Engineer: The target is an HTH araC/xylS-type domain-containing protein from Actinomycetes.

Target sequence: MVEAMHDNLGDSFTADDMARTAVFSKYHFIRLFRQTTGVTPGRFLAALRIQEAQRLLLATDLSVAEISQRVGYASVGTFSSRFKLRVGLSPSAYREQACSSGTA

Starting antibody Fv, numbered sequentially along each chain: VH: DVQLVESGGGLVQPGGSRKLSCAASGFTFSEYNMHWVRQAPEMGLEWVAYIFDDGSETYYGDTVKGRFTISRDNPKNTLFLQMTSLRSEDTAMYYCARWEFTFTSIILALAYWGQGTSVTVSS VL: NIMLTQSPSSLAVSAGERVTMSCKSTQSLLLSQINKNFLAWYQQKPGQSPKLLIYWASNRASGVPDRFTGSGSGTDFTLTINSVQPEDLAVYYCHQTVNGRTFGGGTKLEIK

Folding the sequences together gives this model.
């Protein structure tokens, strides 16, 4: 679990923020990060946001709007669209499916 | 079921060339970065190369850089390793392996490995 | 590149004993902005392909028994097997992916 990124998911967390804490220039950080993870910092952050959203949808009764803001999206519409693209279901459908299946 | 099956190994003379293949099934191959890792007889593991899911970037270990080329054919679900200027120290079992990253699962490790194909470089 | 040194190179223990093995890195594997160590452990049983045991230094991969525990941060990492079983006979490798994607030399575990 990426604790610092998790603690800051609701903020405008960027490659500049990551580079500032890593003592590398932005360019060197992005290049090293891609070599290490196989993805850009932006795609990695997007994956963290989707994973945290999935967790919150299943573990809490927070609204989709609240979850959207907690994981760092400026609008619920953008969040819902991106979530559906990556997960295959809208946030509310994802939560509803887990409730219907009786997930323990 | 995720399966990775390597082929194309065998005996080759020093200075020769060989192209290894890895046939992938049970997953959407084009969504995953792929790696080659080798293991010389009675030795440890050595990372060889990796390629991005779309083939846009490739990276190589220092011992093979300039001699080996990793590539992929996503429509055919196949990963390749073209080896040239082979040396006796390239004698090894060659594994292909899947790098685990998706938007819903961040592991960042080699979770699925093939059974390997053996390359022997000997005169 | 980052070098990983594993110790001991080999050891032999009786079933049921607790085993600890070390992996030390020449540079920190902790990417502080995401607070994660890019260190994995692999198990390779005789005649088999490597199998992922631990990722992120301490997360067990799917299907890995809870007797396997990864710990440590920065440059010093440990794999512990709390009660060794006969099927744990293997070579154990640590692997870093921060720079240069290097494996440690391995620790061979034998069961007396």

Analyst: Every structure and effect here is a computed prediction, with no experiment to confirm it.

Engineer: What does light K36R do in CDR-L1?

Analyst: Computed binding stays about level. The lysine has no consistent contact, while the arginine reaches target V2. Light L31 loses its packing against target F33, so one contact may offset the other. The starting design remains the template.

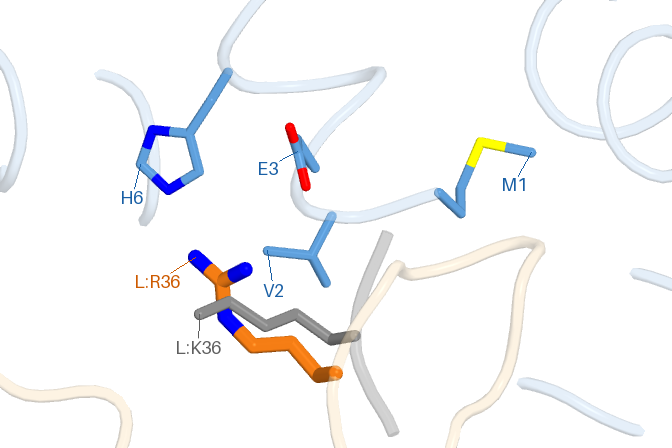
Light K36R beside target M1, V2, E3 and H6, with the old side chain gray, the new one orange and target residues blue. Only one of the repeated predictions is pictured each time, with dashes for its possible hydrogen bonds; the description keeps to bonds found in a majority of the models.

Engineer: How about heavy Y59F/F103V?

Analyst: That design is predicted to bind more weakly, and we keep the template. There, heavy Y59 in CDR-H2 rests against target Q35, and heavy F103 in CDR-H3 covers target R43, A46, A47 and R86. The variant has no reliable pose. Valine probably covers less than the ring does, but the missing tyrosine hydroxyl could also matter.

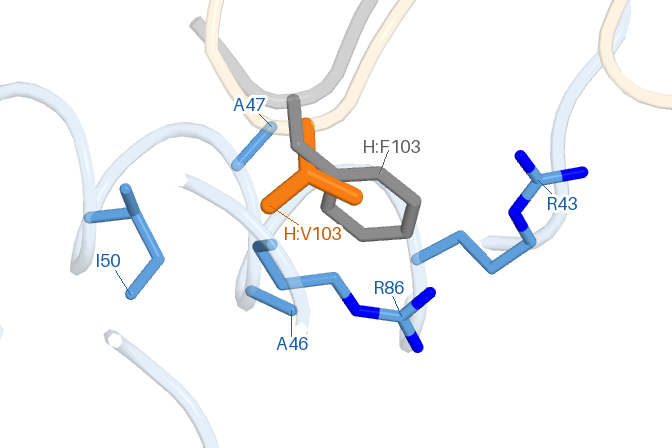
Heavy F103V with target R43, A46, A47, I50 and R86.

Engineer: And heavy T102R/S105Q, both in CDR-H3?

Analyst: Computed binding goes up, and this becomes the template. Heavy T102 only grazes target A47, and the arginine grazes both A47 and Q51. Heavy 105 brushes target Q51 as either serine or glutamine. Such faint contacts don't explain the gain, and neither edit can be credited alone.

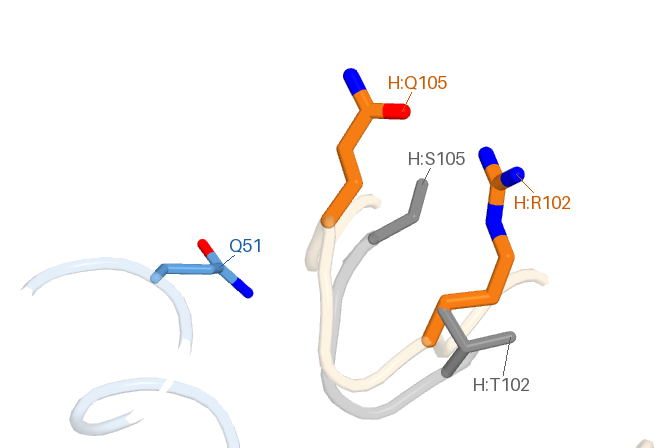
Heavy T102R/S105Q near target Q51.

Engineer: What happens with heavy F101P in the same loop?

Analyst: It is predicted to bind far more weakly, so the template stands. The phenylalanine lies against target V39, F44 and A47, a nonpolar patch well suited to a ring. With proline, no dependable pose emerges. It probably both uncovers the patch and constrains the loop's backbone.

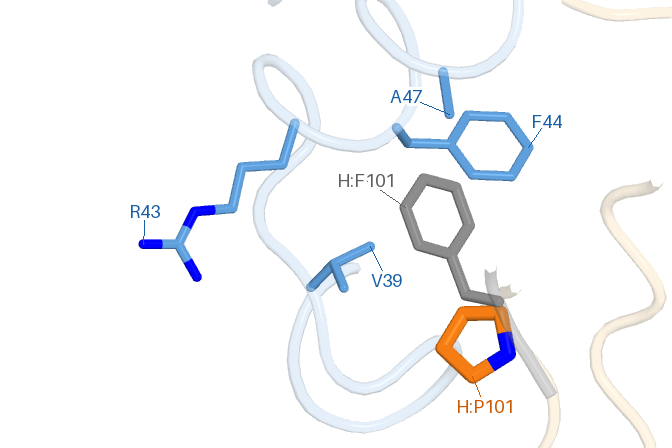
Heavy F101P with target V39, R43, F44 and A47.

Engineer: What about light R101K in CDR-L3?

Analyst: Computed binding hardly moves, and the edit isn't kept. The arginine hydrogen-bonds to the backbone of target Q35 and T36, at a helix end where carbonyls are typically free to accept donors. Lysine keeps only the Q35 bond, and heavy Y50 loses its bonds to the target's R34 and Q35 backbone. The full network seems dispensable.

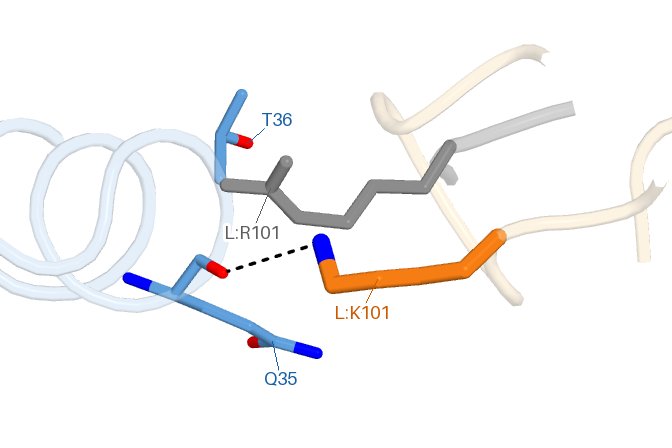
Light R101K beside target Q35 and T36.

Engineer: How does heavy W99L fare in CDR-H3?

Analyst: Computed binding falls sharply, and the template is unchanged. Tryptophan packs against target T37 and hydrogen-bonds to its backbone. Leucine has no side-chain donor and merely skims target T37 and G38. Heavy F101 picks up target R43 and heavy L108 picks up target V39, but these apparently cannot replace the ring and its bond.

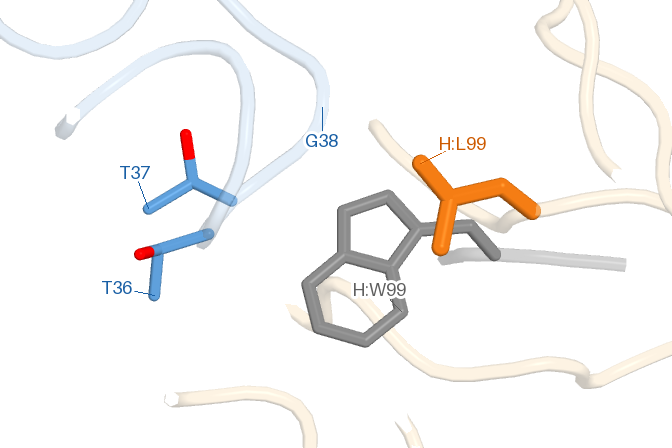
Heavy W99L with target T36, T37 and G38.

Engineer: And heavy T104D with light S32Q?

Analyst: The pair is predicted to bind more weakly and is set aside. Heavy T104 in CDR-H3 sits against target Q54 and V87, whereas aspartate only brushes them and target I50, Q51 and R86. In CDR-L1, light 32 goes from no stable contact to a backbone-to-backbone hydrogen bond with target V2. Heavy F101 also trades target F44 for R43. A charge may suit the valine's surface less well than threonine's methyl does, though the edits aren't separated.

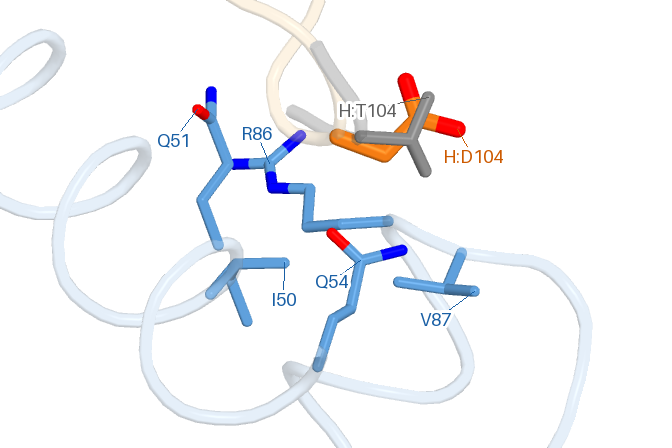
Heavy T104D among target I50, Q51, Q54, R86 and V87.

Engineer: What does heavy W99R give?

Analyst: A large drop in computed binding, so tryptophan stays. Arginine could in principle donate a hydrogen bond to target T37 as well, but the variant yields no trustworthy pose. A flexible, charged side chain may be a poor substitute for a rigid ring here.

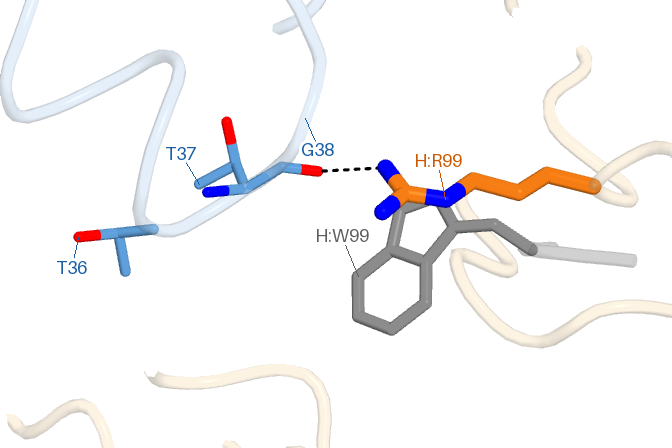
Heavy W99R with target T36, T37 and G38.

Engineer: And heavy W99Q?

Analyst: Computed binding goes down, though less than with leucine or arginine, and the template holds. Glutamine preserves the hydrogen bond to the target's T37 backbone but loses the packing, while heavy F101 shifts from target F44 to R43. Together, these substitutions suggest that a neutral donor does part of the job and tryptophan's broad ring does the rest.

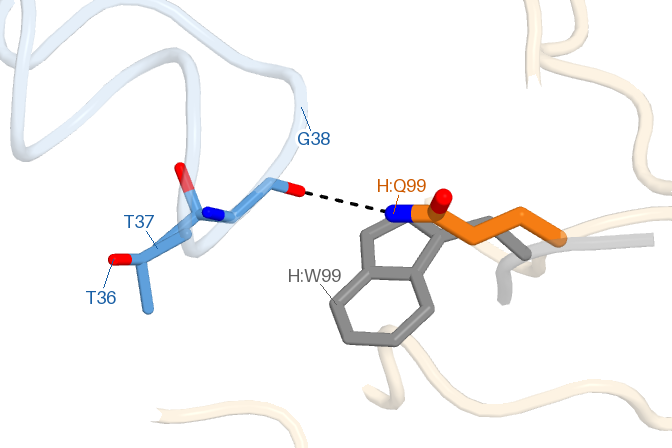
Heavy W99Q with target T36, T37 and G38.

Engineer: What about heavy L108F, further along CDR-H3?

Analyst: It is predicted to bind more tightly and becomes the template. Leucine packs only against target T37, while phenylalanine extends to V39 and F44 too. Heavy F101 gives up its own contact with target F44, but the larger ring at heavy 108 seems to fill this largely nonpolar spot better.

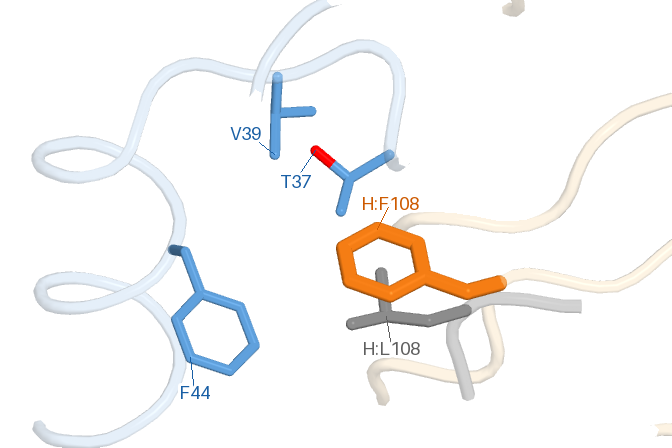
Heavy L108F with target T37, V39 and F44.

Engineer: What if that position then takes heavy F108V?

Analyst: Computed binding goes down steeply, so phenylalanine stays. Valine retains target T37 but no longer reaches V39 or F44, and heavy F103 loses a backbone hydrogen bond to target Q51. Heavy F101 regains target F44, heavy D53 forms a salt bridge with target R43, and light Q33 makes a backbone bond with target V2, yet these don't compensate. Reach appears to matter at heavy 108.

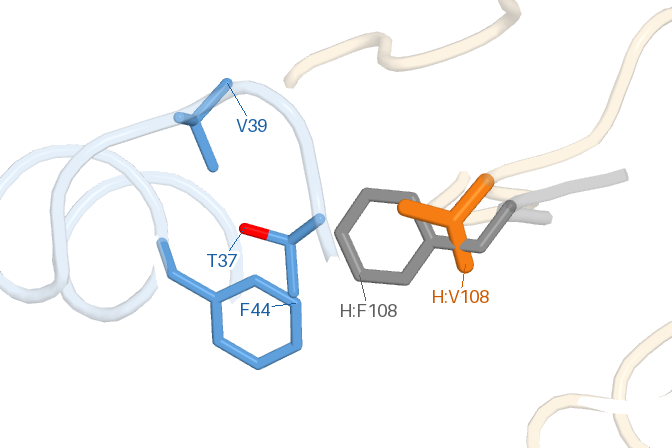
Heavy F108V with target T37, V39 and F44.

Engineer: How does light L31F do in CDR-L1?

Analyst: This design is predicted to bind more tightly, and we carry it forward as the template. Leucine here only grazes target F33, whereas phenylalanine settles against target L32, F33 and T36. Light Q33 also gains target L32 and F33 while leaving A22, and heavy I106 loses target L48. The ring likely helps the loop cover this helix's hydrophobic face.

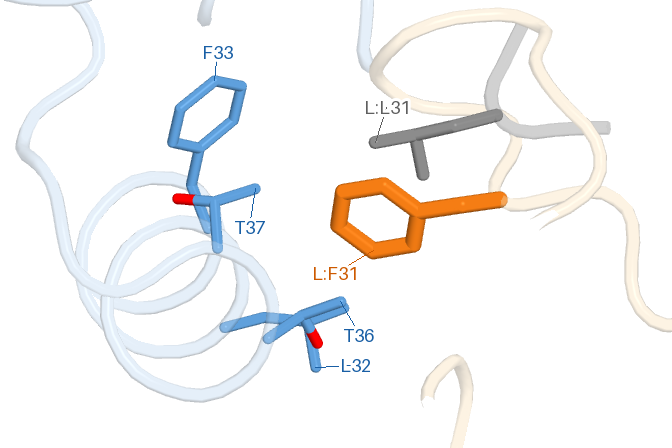
Light L31F with target L32, F33, T36 and T37.

Engineer: And light N37E in that loop?

Analyst: Computed binding is essentially unchanged, as is the template. Neither side chain makes a lasting contact with the target, which may be why the charge matters little. Nearby, light F31 gains target T37 and light Q33 loses target L32.

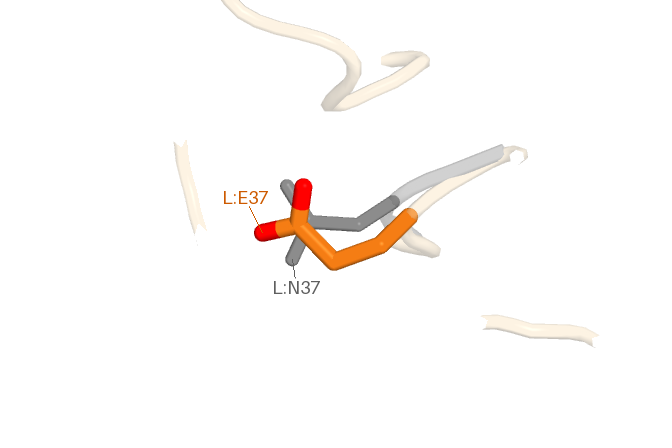
Light N37E, with no target residue close enough to be drawn.

Engineer: What about heavy E57V together with light N37E?

Analyst: It is predicted to bind about as tightly as the template, which we keep. Heavy E57 in CDR-H2 forms a salt bridge with target R34, and valine makes no steady contact in its place. Light 37 still stays off the target, and light F31 again gains target T37. Since light N37E alone is neutral, the salt bridge seems to add little, perhaps because water competes for the charges.

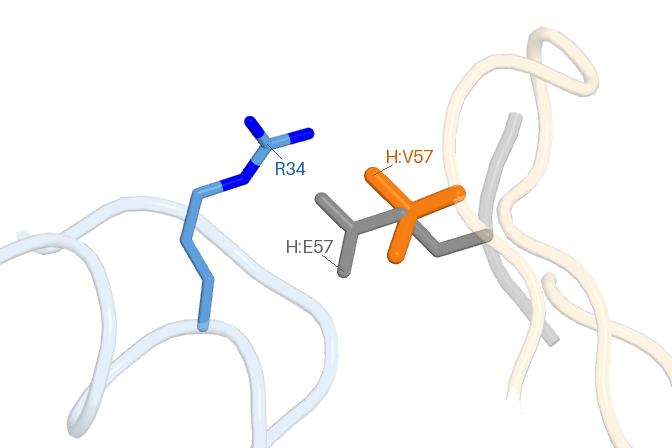
Heavy E57V near target R34.

Engineer: And heavy F108H with light F31D?

Analyst: Computed binding is far lower, and the design is not adopted. In the template, heavy F108 covers target T37, V39 and F44, and light F31 covers target L32, F33 and T36. The variant has no credible pose. Polar histidine and charged aspartate probably suit these hydrophobic surfaces poorly, but their shares of the loss are unknown.

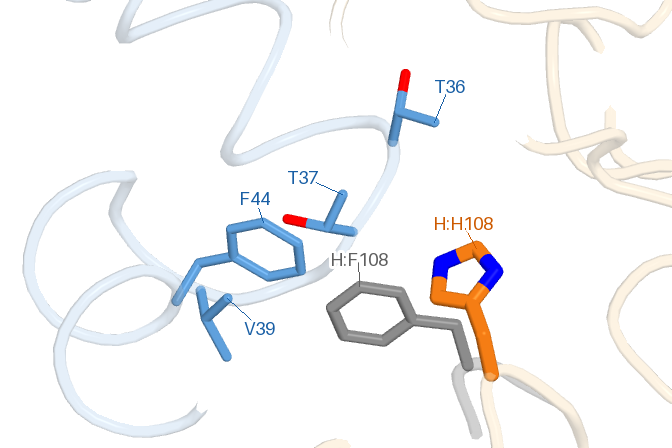
Heavy F108H, from the variant overlaid on the earlier design's pose, with target T36, T37, V39 and F44.

Engineer: Which design is best overall?

Analyst: The one carrying heavy T102R/S105Q/L108F and light L31F. It is predicted to bind far more tightly than the start, with a confidently modelled interface.

Its sequence is: VH: DVQLVESGGGLVQPGGSRKLSCAASGFTFSEYNMHWVRQAPEMGLEWVAYIFDDGSETYYGDTVKGRFTISRDNPKNTLFLQMTSLRSEDTAMYYCARWEFRFTQIIFALAYWGQGTSVTVSS VL: NIMLTQSPSSLAVSAGERVTMSCKSTQSLLFSQINKNFLAWYQQKPGQSPKLLIYWASNRASGVPDRFTGSGSGTDFTLTINSVQPEDLAVYYCHQTVNGRTFGGGTKLEIK

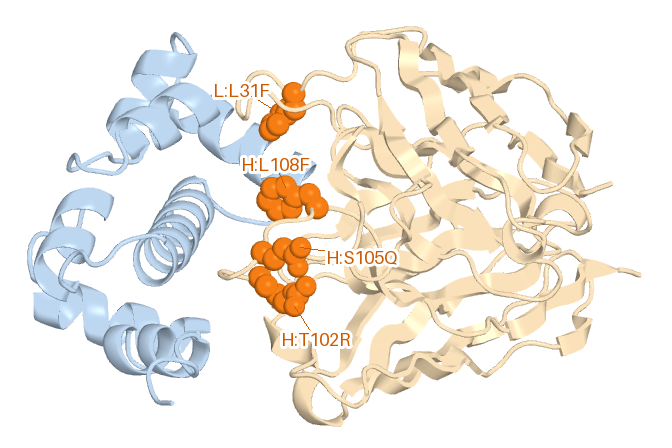
The whole final complex, with the target pale blue, the binder pale orange and side chains that differ from the start as orange spheres.

Engineer: So what does this target want from a binder?

Analyst: The predictions favor aromatic side chains on its nonpolar patches: heavy F108 on target T37, V39 and F44, heavy F101 on target V39 and A47, and light F31 on target L32, F33 and T36. At heavy 99 they favor tryptophan, which both packs against target T37 and bonds to its backbone. Heavy R102 and Q105 are favored as a pair, for unclear reasons. Heavy F103 and T104 extend the interface toward target R86 and V87 and look worth keeping, though that evidence comes from paired edits.

There appears to be more freedom at light 36 and 37, in the salt bridge from heavy 57, and between arginine and lysine at light 101. The predictions argue against proline at heavy 101, a small side chain at heavy 108, leucine, arginine or glutamine at heavy 99, and making heavy 108 and light 31 polar together.